Substitutions in a nanobody against a DUF5678 domain-containing protein

The target is a DUF5678 domain-containing protein: MSKSHDWIEKERKTLRKKYPEKVILVCESKVVKVFDTPANIQEVFKEADKICGEKDWSWAYISATEERMILWH

The starting nanobody, numbered sequentially along the chain: EVQLVESGGGVVQPGGSLRLSCAASGFTISDNILYWYRQAAGIERELIAAILHLDYKFYVDSVKGRFTISRDNSENTMYLQMNSLRAEDTGLYYCARSEGSYDGGFYYGPKPRSWGQGTLVTVSS

Folding the sequences together gives this model.
Amino acid sequence: MSKSHDWIEKERKTLRKKYPEKVILVCESKVVKVFDTPANIQEVFKEADKICGEKDWSWAYISATEERMILWH
Amino acid sequence: EVQLVESGGGVVQPGGSLRLSCAASGFTISDNILYWYRQAAGIERELIAAILHLDYKFYVDSVKGRFTISRDNSENTMYLQMNSLRAEDTGLYYCARSEGSYDGGFYYGPKPRSWGQGTLVTVSS
Repeated sequence: MSKSHDWIEKERKTLRKKYPEKVILVCESKVVKVFDTPANIQEVFKEADKICGEKDWSWAYISATEERMILWH
Repeated sequence: EVQLVESGGGVVQPGGSLRLSCAASGFTISDNILYWYRQAAGIERELIAAILHLDYKFYVDSVKGRFTISRDNSENTMYLQMNSLRAEDTGLYYCARSEGSYDGGFYYGPKPRSWGQGTLVTVSS
């Protein structure tokens, strides 16, 4: 398990309140960028590499409901 | 040991078709996020398609409608069906995986970690 995954799991309630229906990028146990949905997956991955470099990063999408999601273009 | 092995690359004419395979071992593909990337000469790898939990699929605009990602869980193998190939599709094609999850309205996708060695696709006259 990555540090970003573990951090996201610990912070689920807070992240759901702050970023419903968003794609977020996480590295170093913090949200480093937020994208509106649907997001461009290539842009998200390029930004992750740019901001986080060689560090482990994760994206997460937080749905306000459990309905089918359209998070990528 | 986690391994991904691509196959099915080759030389085709514009308008042709190829089917790439990504055979996985050391993990169950249905429990992972799977990706196809490609790398043309002189540029960085670019993500072109992904298949997530619940068979949700993503394609970049340049391949949407021409490429189809799929998987066969019984063979632990992912596929990329490439139709209407163009010269700009030439490149080295990689599969990758990450241990993503989907739970209660959270989709989590870590940075891809496991990569194959690639299979070469050449589209030329």

Every structure and binding outcome described here is a computational prediction, not a measurement.

The first mutant is S101R, in the nanobody's CDR3, where the serine only grazes target H5. The substitution is predicted to be tolerated, with no gain, so the starting design remains the parent. The arginine forms a salt bridge with target E9 but also lies near target R12, and the loop loses its contacts with target R16. Attraction and repulsion may roughly cancel.

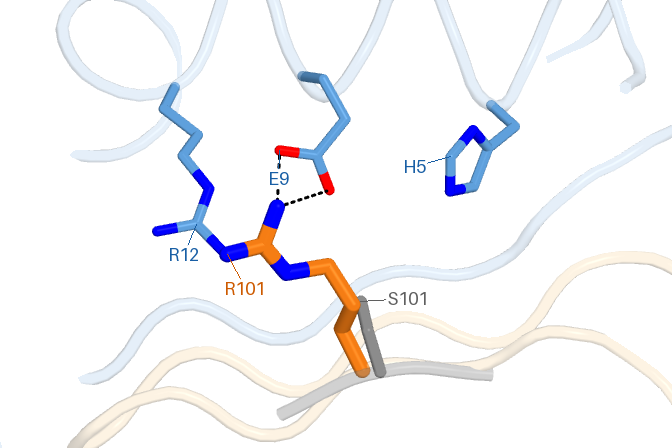
S101R beside target H5, E9 and R12, with the old side chain gray, the new one orange and target residues blue. Only one of the repeated predictions is pictured each time, with dashes for its possible hydrogen bonds; the text follows the consensus of the predictions, so the two can differ.

K111Y replaces a CDR3 lysine that lies against target W57 and makes a main-chain hydrogen bond with it. This mutant ranks far worse than the parent. The nanobody can no longer be placed reliably on the target, so there are no new contacts to interpret. Perhaps a rigid ring cannot fit where the flexible lysine does.

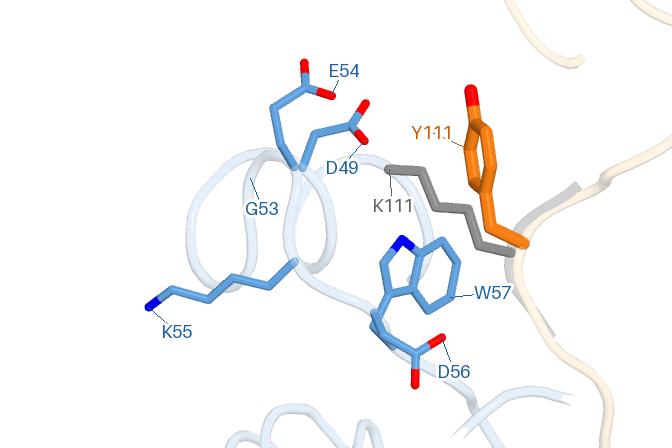
K111Y with target D49 and the stretch from G53 to W57.

K111I puts a branched aliphatic side chain in place of the same lysine alongside target W57. It is predicted to be severely damaging, and again no dependable binding arrangement emerges. Isoleucine branches right next to the backbone, which might disturb the main-chain pairing.

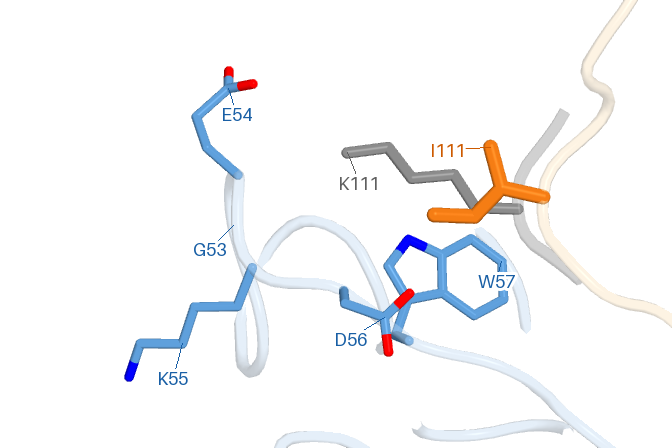
K111I with target residues G53 through W57.

Y107M changes a CDR3 tyrosine that touches target W59, Y61, M69 and L71 and pairs its backbone with that of Y61. The mutant ranks level with the parent and is not kept. Methionine preserves the pairing and the contacts with W59 and M69, while nanobody Y56 picks up target L71 and the backbone of M69. That may compensate for the missing ring.

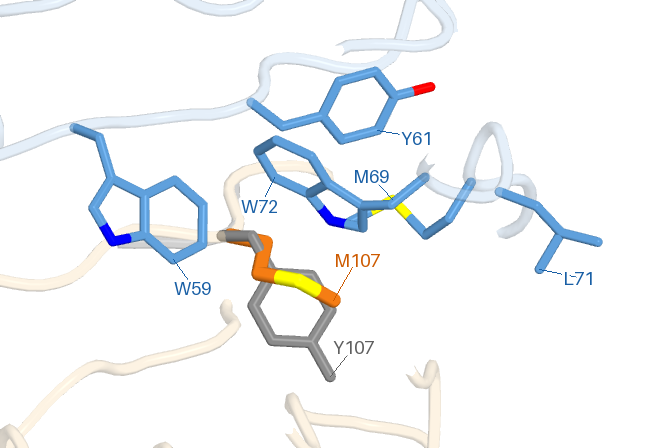
Y107M among target W59, Y61, M69, L71 and W72.

Y107F removes only the hydroxyl from the tyrosine in that largely hydrophobic patch. Predicted binding is essentially unchanged, and the parent stays. Phenylalanine retains target W59, Y61 and the backbone pairing but gives up M69 and L71. Together with the methionine result, this suggests that the position needs hydrophobic bulk and its main-chain bond more than a particular side chain.

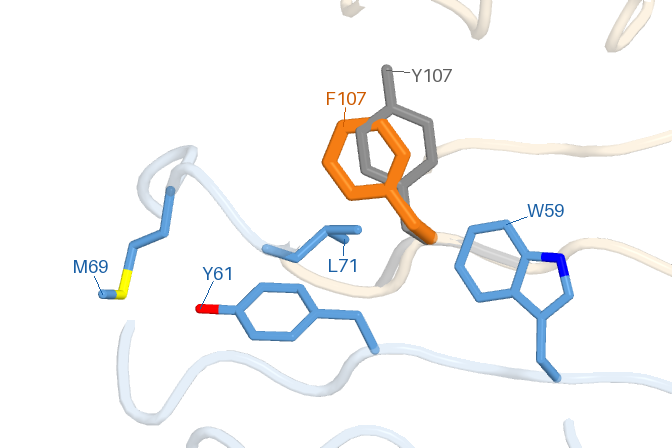
Y107F among target W59, Y61, M69 and L71.

K111M returns to the lysine that rests on target W57. Methionine is predicted to be tolerated, though it does not displace the parent. It maintains both the backbone bond and the packing with W57, and also touches target D56. The positive charge therefore seems dispensable. What lysine and methionine share, and tyrosine and isoleucine lack, is a long, flexible, unbranched chain.

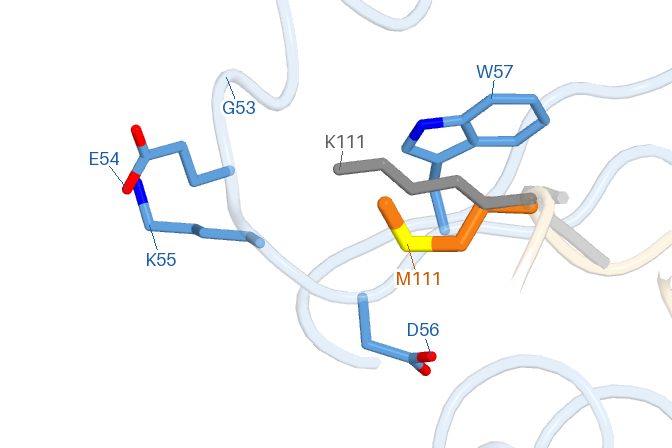
K111M with target residues G53 through W57.

D103E lengthens an acidic CDR3 residue whose backbone hydrogen-bonds to target R12. The mutant is expected to bind about as well as the parent and is set aside. Glutamate makes the same bond and adds nothing, as seems reasonable for an interaction that runs through the main chain.

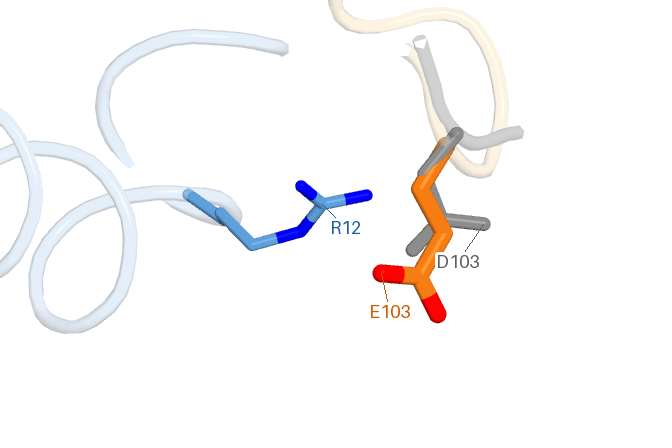
D103E next to target R12.

G109I adds a side chain to a CDR3 glycine that hydrogen-bonds to target W59 through its backbone. It ranks neither better nor worse, so glycine stays. Isoleucine keeps the main-chain pairing and leans on W59, but nanobody Y107 loses that tryptophan and framework L47 loses target I41. The new packing appears to be traded for old.

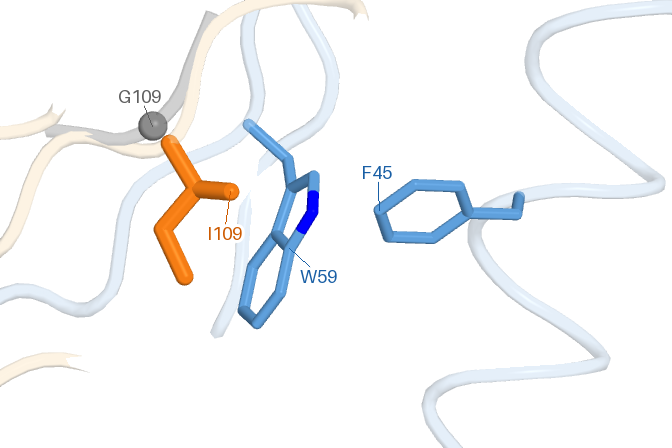
G109I with target F45 and W59.

Y102W enlarges a CDR3 aromatic residue that sits against target M69. The substitution is predicted to be tolerated but is not carried forward. Tryptophan finds no consistent partner on the target, which suggests that the tyrosine's contact contributes little in this parent.

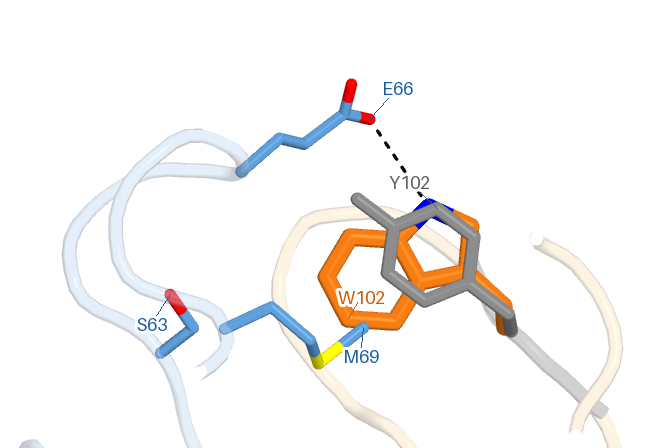
Y102W near target S63, E66 and M69.

Y108M replaces a well-connected CDR3 tyrosine, which touches target H5, I8 and S58 and hydrogen-bonds to S2, S58 and the backbone of H5. The mutant is expected to be a stronger binder and becomes the parent. Methionine gives up those hydrogen bonds and settles between H5, I8 and E9 of a target helix and A60 of a target strand. CDR2 also gains contacts: L52 with target I41, H53 with target W59 and Y56 with target W72. A flexible nonpolar chain may fit between helix and strand more comfortably, letting the whole nanobody seat better.

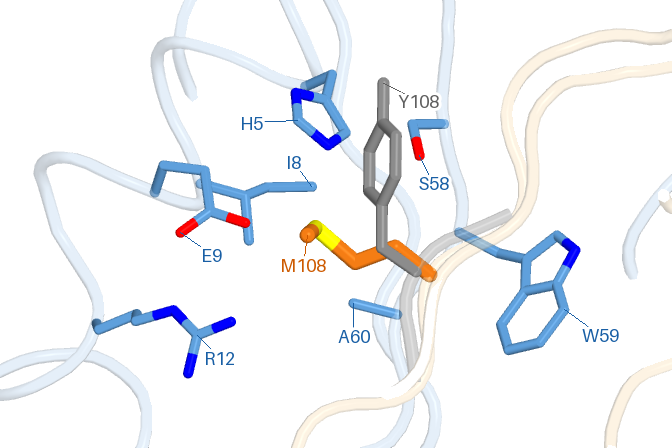
Y108M among target H5, I8, E9, R12 and S58 through A60.

On this new parent, Y56K changes the CDR2 tyrosine that contacts target W72 and hydrogen-bonds to the backbone of target H73. It ranks worse. Lysine only brushes target M69, while nanobody L52 shifts from target I41 and W72 to W59, which nanobody H53 no longer reaches. A charge probably suits this nonpolar surface poorly, and the rearranged CDR2 contacts may add to the cost.

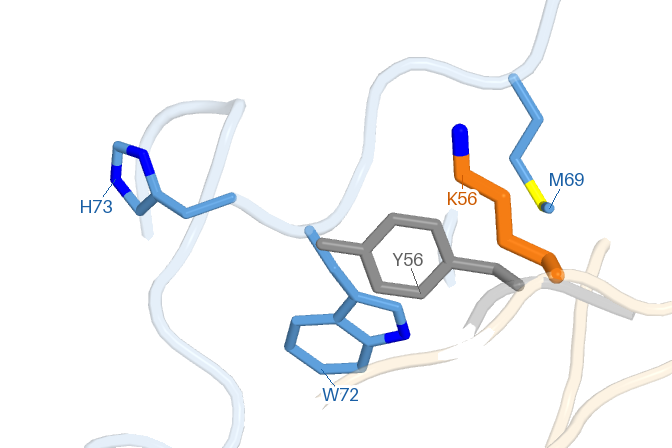
Y56K with target M69, W72 and H73.

R113K keeps the positive charge of a CDR3 arginine that forms a salt bridge with target D56. The result is expected to be a weaker binder than the parent. The shorter lysine makes only marginal contact with target S2 and D56, and the bridge is gone. Nanobody Y56 and D103 lose contacts too, so the cost cannot be assigned to the bridge alone.

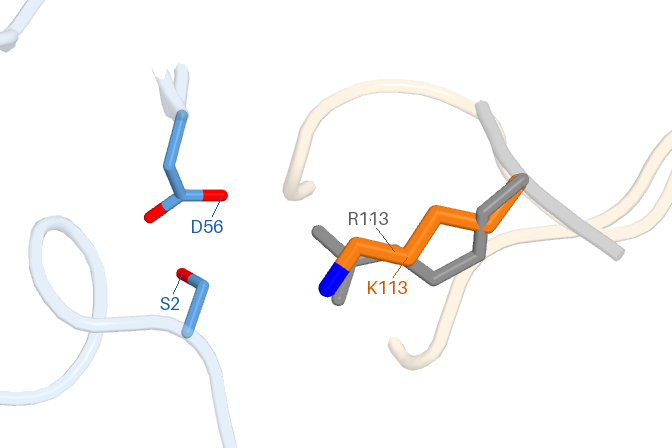
R113K near target S2 and D56.

G109K introduces a long, charged side chain at the glycine whose backbone now bonds to target S58 and W59. It is predicted to be severely damaging, with no trustworthy placement of the nanobody. One possibility is that the tight space along the paired backbones cannot accommodate a charge that needs to stay hydrated.

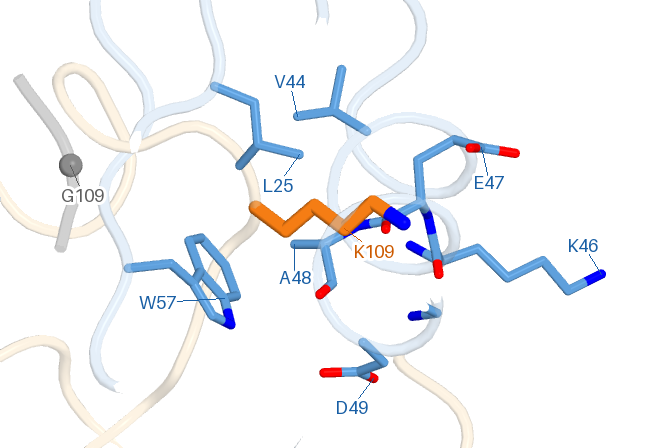
G109K laid onto the parent's pose, with target L25, V44, K46 through I51 and W57.

G109F places an aromatic ring at that same glycine beside target S58 and W59. The mutant ranks worse than the parent. Phenylalanine keeps the main-chain pairing and lies against W59, but nanobody H53 loses its contact with that tryptophan. As with isoleucine, which is neutral in the earlier parent, the added side chain seems to compete for W59, and the larger ring may be harder to accommodate.

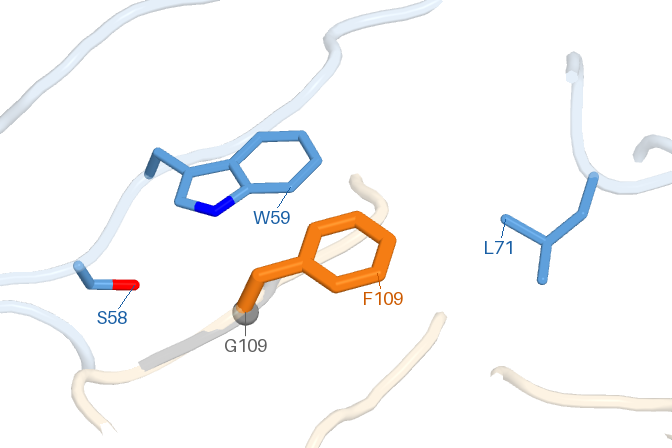
G109F with target S58, W59 and L71.

R113Q puts a neutral amide in place of the arginine paired with target D56. This is predicted to be tolerated, and the parent is retained. Glutamine has no lasting contact with the target, so the salt bridge appears to be optional. The changes elsewhere largely resemble those with lysine, and the contacts do not explain why the two mutants fare differently.

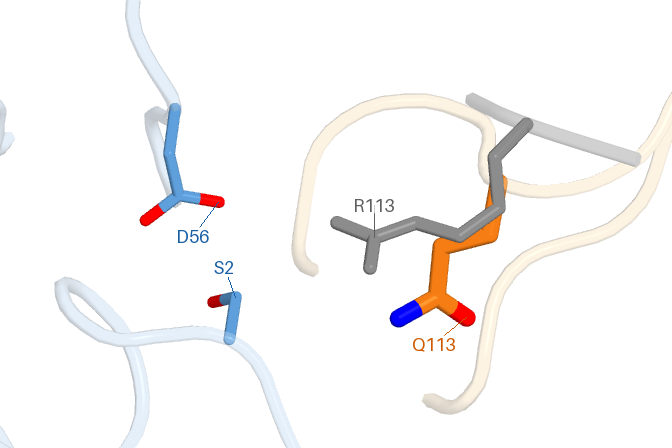
R113Q near target S2 and D56.

P110A replaces a CDR3 proline that only skims target W57 and S58. The substitution is predicted to be advantageous, making Y108M+P110A the parent. Alanine is hardly more engaged, with faint contacts to target W57, S58 and W59, so direct packing does not account for the gain. Its neighbors G109 and K111 both pair with the target's backbone, and removing the proline ring may let that segment adopt a more favorable geometry.

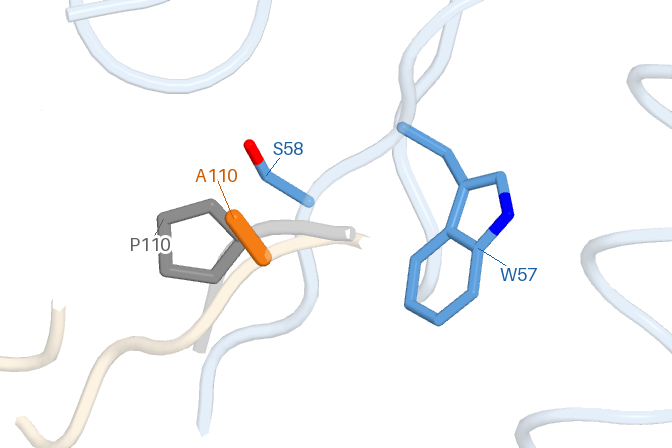
P110A beside target W57 and S58.

I33H alters a CDR1 isoleucine that scarcely reaches target W59. The mutant ranks better, and the histidine is carried forward along with the earlier substitutions. Its ring makes a definite contact with W59, while nanobody H53 lets go of that residue. A flat imidazole plausibly meets the tryptophan better than a branched aliphatic group can from this position.

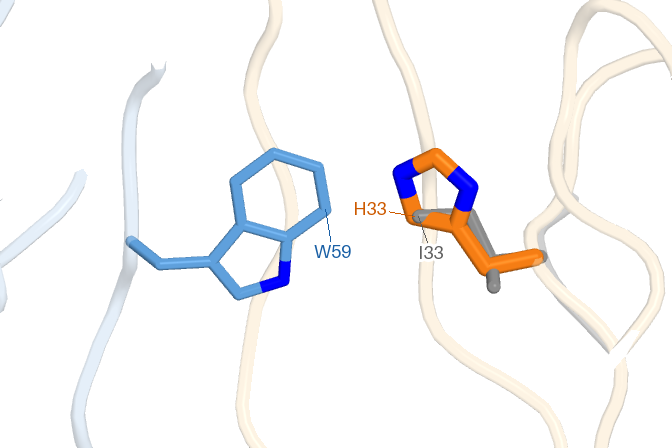
I33H next to target W59.

Y56M changes the CDR2 tyrosine, which in this parent rests on target M69 and hydrogen-bonds to its backbone. Binding is expected to be much the same, and tyrosine is kept. Methionine makes no persistent target contact, so the tyrosine's interactions seem expendable here. The earlier lysine penalty may thus reflect charge more than loss of the ring, although the parents differ.

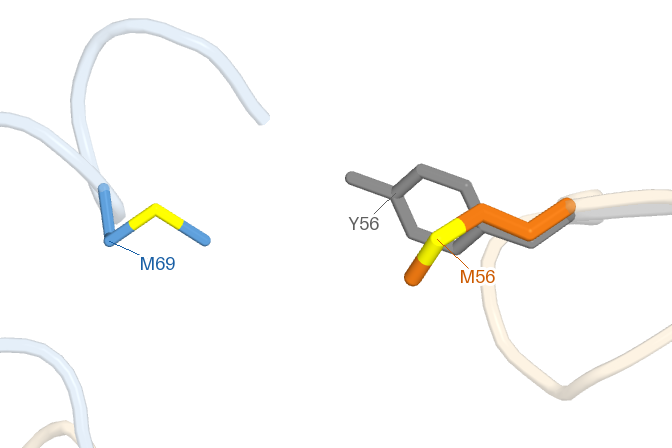
Y56M next to target M69.

R113D reverses the charge of the arginine that bridges to target D56. It ranks about the same as the parent and is not adopted. Aspartate does not engage the target, and framework L47 regains contact with target F45. The side chain can probably face solvent and avoid repulsion, again suggesting that the salt bridge matters little.

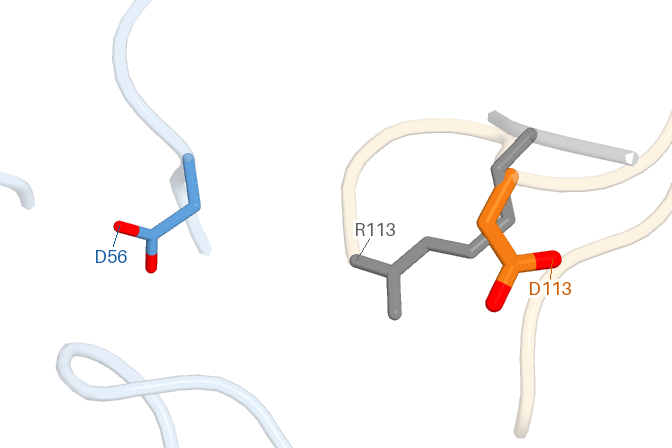
R113D near target D56.

The best design overall is I33H+Y108M+P110A, which ranks far better than the starting nanobody and has a confidently predicted interface. Its sequence is: EVQLVESGGGVVQPGGSLRLSCAASGFTISDNHLYWYRQAAGIERELIAAILHLDYKFYVDSVKGRFTISRDNSENTMYLQMNSLRAEDTGLYYCARSEGSYDGGFYMGAKPRSWGQGTLVTVSS

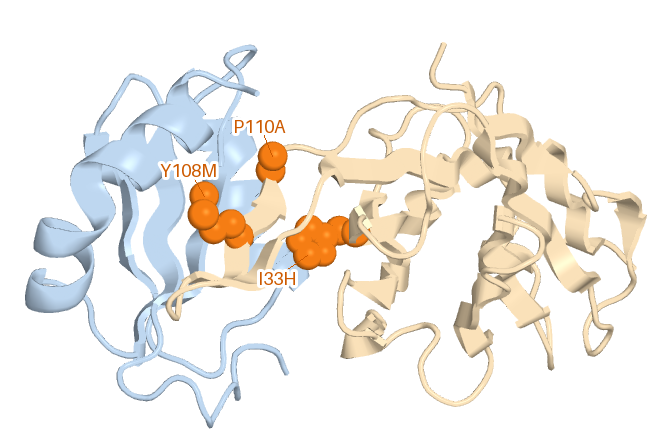
The final complex, with the target pale blue, the nanobody pale orange and the side chains of I33H, Y108M and P110A as orange spheres.

The predictions favor a binder whose CDR3 runs along the target's backbone, with nanobody G105, Y107, G109 and K111 pairing with target S63, Y61, W59 and W57, respectively. Nonpolar contacts flank this pairing. Nanobody F106 nestles among target I8, R12, L15, R16 and I62, and nanobody P112 meets target F45 and W57. Nanobody Y35, L52, F58 and V60 cover the target helix bearing I41, Q42 and F45. These flanking positions are not varied, so their importance is inferred from the structure alone.

Among the nanobody positions that are varied, the predictions favor a flexible nonpolar methionine at 108, alanine over proline at 110, and a histidine at 33 to meet target W59. Position 107 accepts tyrosine, phenylalanine or methionine, position 111 seems to need a long unbranched chain, and nothing tried at 109 improves on glycine. The choices to avoid are tyrosine or isoleucine at 111, lysine or phenylalanine at 109, and lysine at 56 or 113. Adding a salt bridge at 101 brings no predicted benefit, and the one at 113 can be given up with glutamine or aspartate. Overall, the predictions favor side chains that fit around an undisturbed backbone pairing more than they favor extra charge or bulk.